# Mutating a minibinder against a bacterial FMN reductase

The target is a bacterial FMN reductase, with this sequence: MKIIGLSGSIAGNKTRIAVNYTLKKIKELSPEMEVELVDLADYNMEFSDGRDYRDYTGDTKKLIEKLIQADAYVIGTPTYQSSIPGVLKNVFDLLPVDSFKDKVISIISTAGSEKHYLSAEYQLKPILYYMKAIVVPKYVFLEDKHYRAGEIVADEISFRLERLAQDTLDSIDSYKILLQRKEDSYDF

The starting binder is: VPYYDDYDDYYDELYGPDRLILLIELQKDGTMFDPEARRLYDGLNDPDQLPETMEAARAYVAAR

The two are predicted to dock like this:
């Protein structure tokens, strides 16, 4: 089973740091899990023009092909103009609408100040529900004050990211239980 | 509250997989756009409403 941590920022490193920290905790809790950090800052993406992703080339096609293959995701988003970055929205525009169907997604939200603590609730979750994802109900919100010298230094943030890692795994396991219960009900 | 804070109850394990399974069922196939399903989803995420909401959510999913 493969989990992709998607860092939705192309400026700075705070979102990537939080996503990567969570992936490391997932790997510690579940050593058999394949984890991969995908940082949008590493890709030169084209804007969607409504074509199927297979009609693109280069980084655009490669990124979307990679994302489709994951079984679950940790999505990190900074706050740009009270919303998700346009580059992250563009990734969702390039993905087939069913790419997230029945896949667990947990969220990390970063911002300069606490005034943006509901941005992920109102701006990201509706997209993910539309794309038929299984969204982990709670997300971790980080501010600039939680970092020092490129590291997460707030113990409460570290504990919340560890809890998010566990809740990501618990949602994956609960979905397996749901599938098993449905299969057993058909064996009457 | 939709994000983790200092007052989160770490011990929601009594309802563990059953609660998470109901949260999953409420999200499937566009169900979250039904106002009743959204109310049940929010109640499953509120410790004060959780016991009553578990029963109501089970009934909702069974009737679907």

All structures and binding outcomes here are computed predictions, and none has been tested by experiment.

## The second helix and its surroundings

What happens when the starting binder, the first parent, takes P2I+I21N+M32E? Predicted affinity falls sharply. Binder I21, in the second helix, lies against target S174, I177 and L178, while M32, in the following loop, meets target Y129. P2 has no regular partner. Polar side chains probably suit these largely nonpolar contacts poorly, but the mutant has no reliable pose to check.

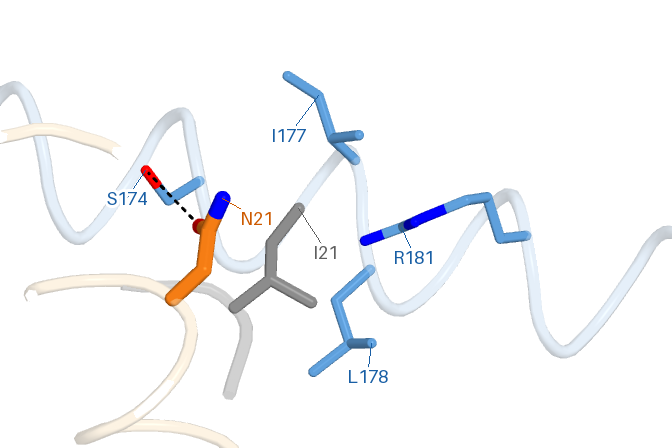
I21N near target S174, I177, L178 and R181, with the old side chain gray, the new one orange and target residues blue. The close-ups each come from a single predicted structure, whose polar contacts are dashed; the description keeps to bonds found in a majority of the models.

How does L20P+E25D+N45S fare? It ranks far lower, with no dependable placement on the target. In the parent, L20 rests on target D170 and S174, E25 forms a salt bridge with target K182, and N45 touches target P137. Proline could disrupt the second helix, and the other two replacements shorten the side chains' reach.

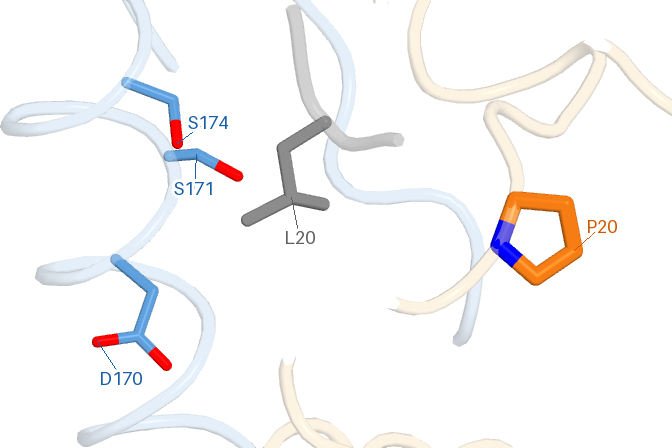
L20P, overlaid on the parent's pose, near target D170, S171 and S174.

What does N45L do alone? Predicted affinity rises, and this mutant becomes the parent. Position 45, in the third helix, contacts target P137 before and after, but leucine's nonpolar side chain is plausibly a better match for the proline ring than an amide. Elsewhere, binder Q27 gains contact with target V135, and binder I24 loses target L178.

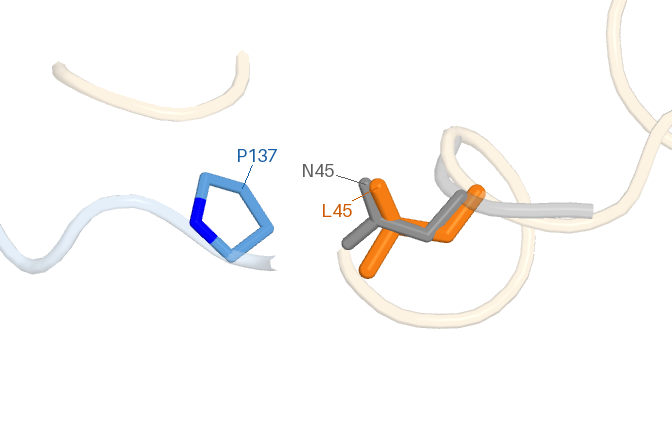
N45L beside target P137.

Where does D18E+T31L+T53S leave the binder? Its predicted affinity is higher, so all three mutations carry forward. E18 keeps the salt bridge that D18 made from the second helix to target R181, perhaps reaching it more comfortably. Positions 31 and 53 have no steady target contact either way, and binder Q27 loses target Y129. The contacts do not reveal which mutation helps.

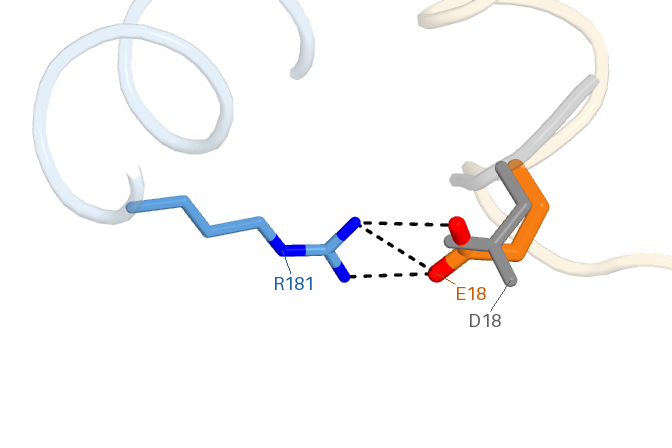
D18E beside target R181.

## The N-terminal segment and the central contacts

Does removing a charge with D6N matter? The mutation is predicted to be neutral, and the parent stays. Neither side chain at this loop position engages the target consistently, which may explain the tolerance. A new contact between binder Y3 and target K138 brings no evident benefit.

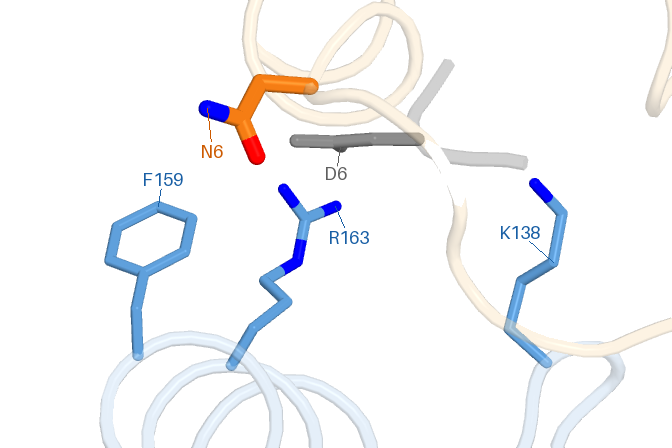
D6N near target K138, F159 and R163.

What about D12Q+L20K+Q27Y? Predicted affinity drops steeply, and the pose becomes uncertain. The parent's D12 pairs with target R163, though it also sits near the like-charged target D167. Its Q27, in the second helix, fits against target I134 and V135 and hydrogen-bonds to the V135 backbone. A bulky tyrosine may not fit there, but the lost acid at 12 or the new charge at 20 could also contribute.

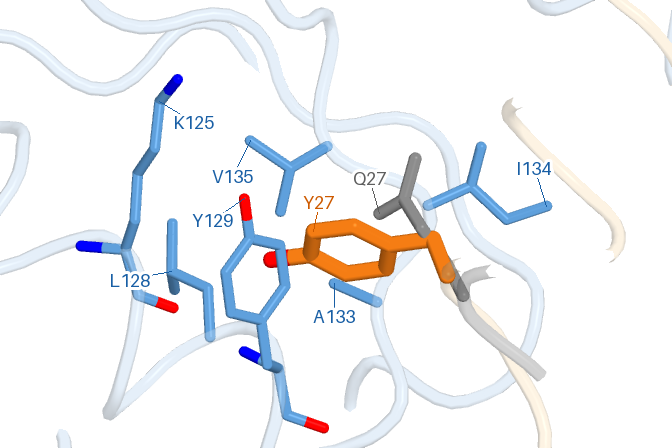
Q27Y, overlaid on the parent's pose, near target Y129, I134 and V135.

How does the binder respond to P2A+D9L+Q27G? The combination is predicted to be strongly deleterious, leaving no trustworthy pose. In the parent, P2 touches target L118 and D9 forms a salt bridge with target R163. Leucine cannot make that bridge, while glycine removes Q27's side chain and may loosen the helix.

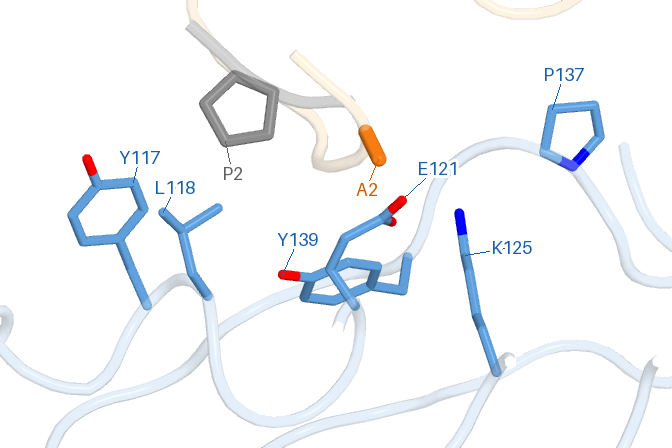
P2A near target Y117, L118 and E121.

What follows from L14P+P17T+E52Q? Predicted affinity increases, making this the new parent. P14, in the loop before the second helix, grazes target D170, where L14 had no steady contact. T17 only brushes target S174 and I177, as P17 did, and position 52 stays off the interface. The pose shifts, bringing binder V1, Y4 and Y15 against target L118, Y117 and P137, respectively. Relocating a proline may reshape the loop, though no mutation is tested alone.

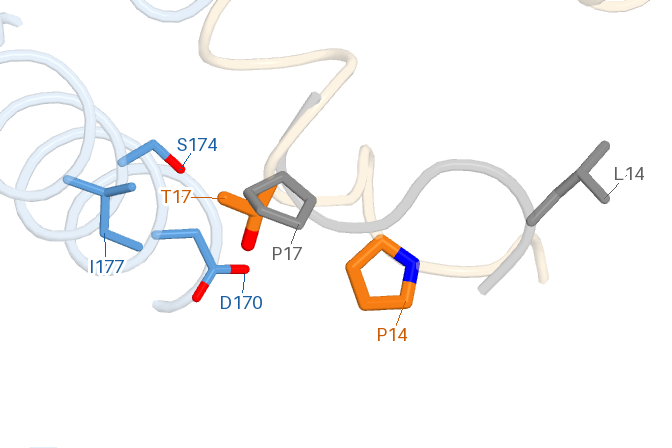
P17T and L14P near target D170, S174 and I177.

How does E18R+L23Q+Q27A compare? It ranks far lower and cannot be placed with confidence. Arginine at 18 would face target R181, swapping attraction for repulsion. L23Q makes a nonpolar contact with target P137 polar, and alanine at 27 cannot supply the side-chain hydrogen bond to target V135. Any of these could be costly.

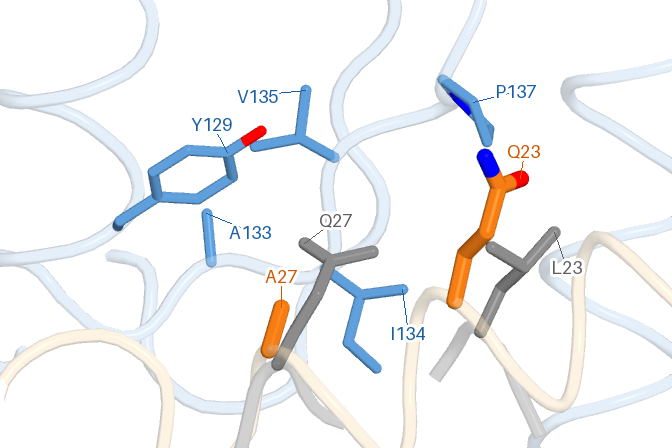
Q27A and L23Q, overlaid on the parent's pose, near target I134, V135 and P137.

Does Y3H make a difference? Predicted affinity is about the same, and the mutation is not kept. The parent's Y3 has no stable contact, and histidine merely skims target Y117, so this loop position appears peripheral.

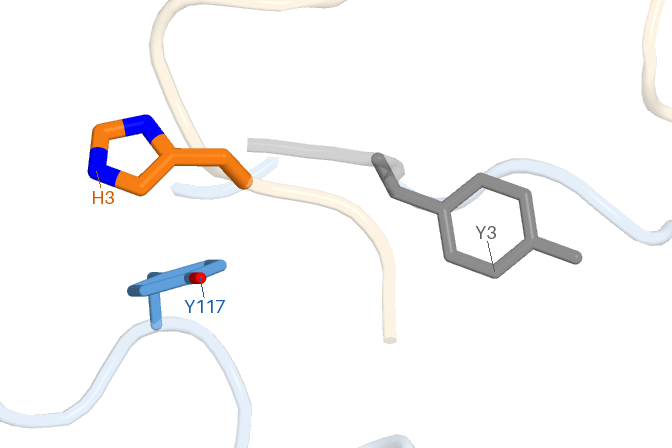
Y3H near target Y117, with the parent overlaid on the mutant's pose.

## Contacts around target I134 to K138

What is the effect of E25D+Q27V+Y41H? Predicted affinity decreases greatly, with no convincing pose. Aspartate may fall short of target L178 and K182, which E25 reaches. Valine lacks Q27's hydrogen-bonding amide, and histidine offers target P137 a smaller, more polar ring than the third helix's Y41. Their separate effects cannot be untangled.

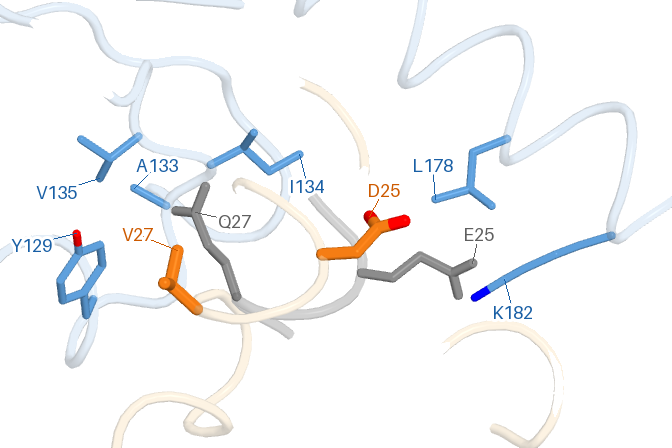
Q27V and E25D, overlaid on the parent's pose, near target I134, V135, L178 and K182.

And Y7Q+E13Y+I24V? Predicted affinity is lower. Position 7 remains without a partner. Where E13 only grazed target R163, Y13 lies against it and hydrogen-bonds to target D167. In the second helix, V24 retains target I134 and Y175 but loses target S174. Binder L20 and K28 also gain contacts, so the decline may reflect poorer filling at 24 outweighing the additions.

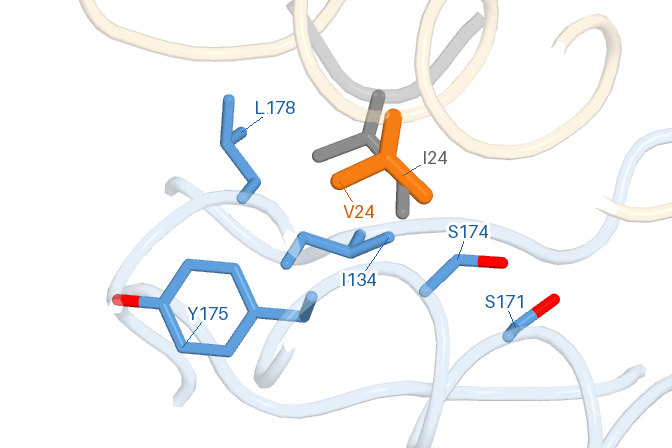
I24V among target I134, S174 and Y175.

How does Y10A+D12E+F33L turn out? This mutant ranks lower. A10 gains contact with target F159, and E12 adds a salt bridge to target K138 while keeping its backbone hydrogen bond to target R163. However, the loop's F33 lay against target Y129 and Y130, and leucine holds neither. Binder Y15, L23 and Q27 lose contacts too. Loss of the aromatic ring at 33 is a plausible cause.

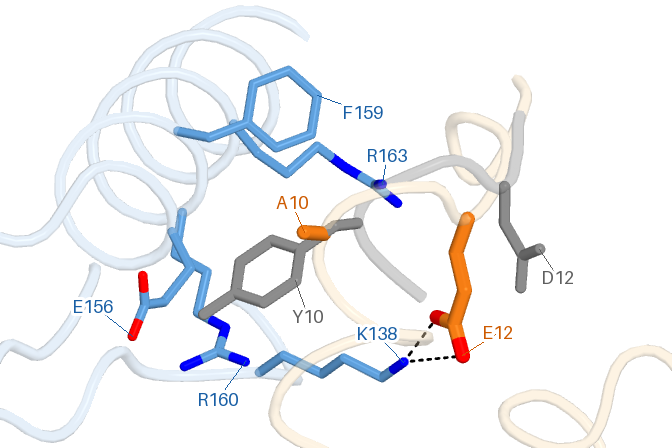
Y10A and D12E near target K138, F159 and R163.

What comes of Y7N+Y15F+L45I? Predicted affinity is essentially unchanged, so the parent stands. Position 7 again makes no steady contact. F15 stays against target P137 and K138 but gives up target D167 and the hydrogen bond to the K138 backbone, suggesting that the ring matters more than the hydroxyl. I45 meets target P137 as leucine did, although binder Y41 loses that contact.

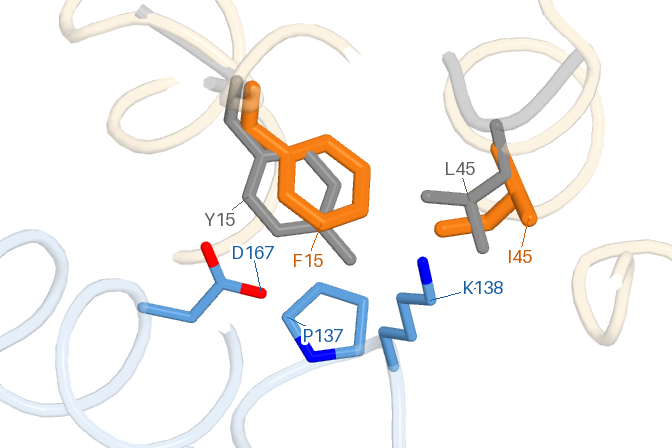
Y15F and L45I near target P137, K138 and D167.

What does Q27A do by itself? It is predicted to be deleterious. Alanine loses the contacts with target I134 and V135, including the hydrogen bond. Binder L23 also leaves target P137, and binder K28 trades its salt bridge with target D102 for proximity to the like-charged target K182. Glutamine thus seems to position its neighbors. The decline is smaller than for E18R+L23Q+Q27A, implying that the other mutations there added harm.

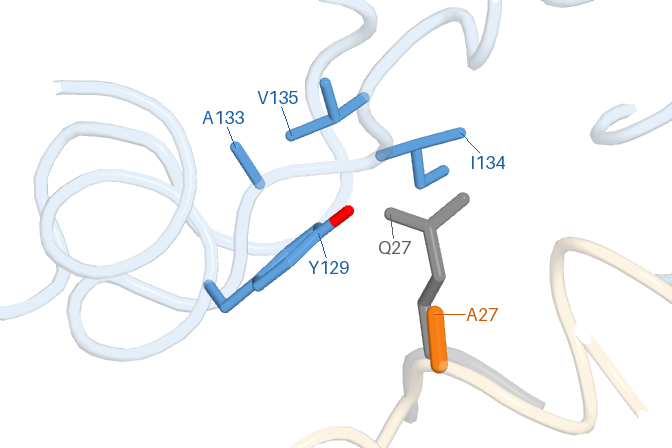
Q27A near target Y129, A133, I134 and V135.

What happens with V1Q+E13D+I24V? Predicted affinity falls a long way. Q1 loses valine's contact with target L118, D13 no longer reaches target R163, and V24 again misses target S174. Binder Y4 leaves target Y117, and binder Y15 loses target P137 and its hydrogen bond. New contacts from binder D5, Y10 and Y11 do not compensate. The N-terminal segment appears to rearrange, which may compound a poorer fit at 24.

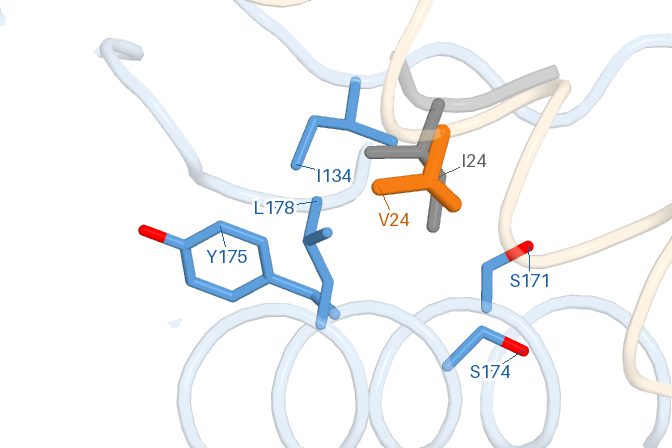
I24V near target I134, S171, S174, Y175 and L178.

## The interface as a whole

The best design carries L14P+P17T+D18E+T31L+N45L+E52Q+T53S. Its predicted affinity is far higher than the starting binder's, and its modelled interface is confident.

Its sequence is: VPYYDDYDDYYDEPYGTERLILLIELQKDGLMFDPEARRLYDGLLDPDQLPQSMEAARAYVAAR

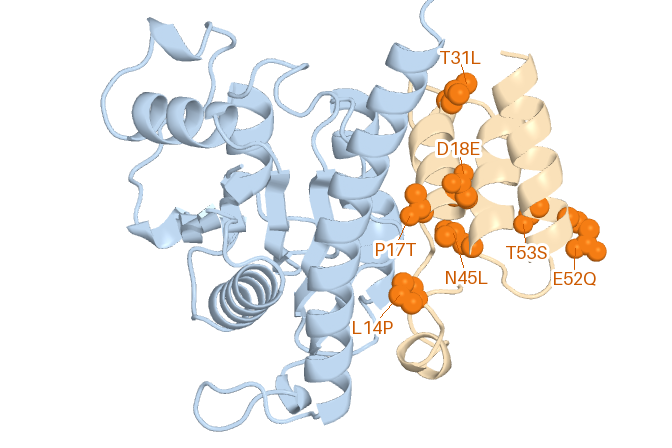
The final complex, with the target pale blue, the binder pale orange and side chains that differ from the start as orange spheres.

The predictions favor nonpolar side chains around target P137, supplied by binder Y15, L23, Y41 and L45. Leucine over asparagine at 45 is the one gain traced to a single mutation, and isoleucine appears tolerated there. They also favor glutamine at binder position 27, bonded to the backbone of target V135. Every mutant that replaces it ranks lower.

Other preferences are inferred from combined mutations and are less certain. Binder L20, I21 and I24 cover the target helix from D170 to L178 with sizeable hydrophobic side chains. Binder M32 and aromatic F33 meet the target's Y129 and Y130 patch, while binder V1 and Y4 reach target L118 and Y117. Complementary charges complete the interface, with binder E18, E25, K28 and R38 paired to target R181, K182, D102 and E121, respectively.

The predictions argue against shrinking the hydrophobic contacts at 24 and 33, making those at 21 and 23 polar, putting proline at 20, or facing target R181 with a positive charge. Binder positions 3, 6 and 7 look permissive, and extra contacts near the N-terminus offer little predicted benefit when the central ones weaken.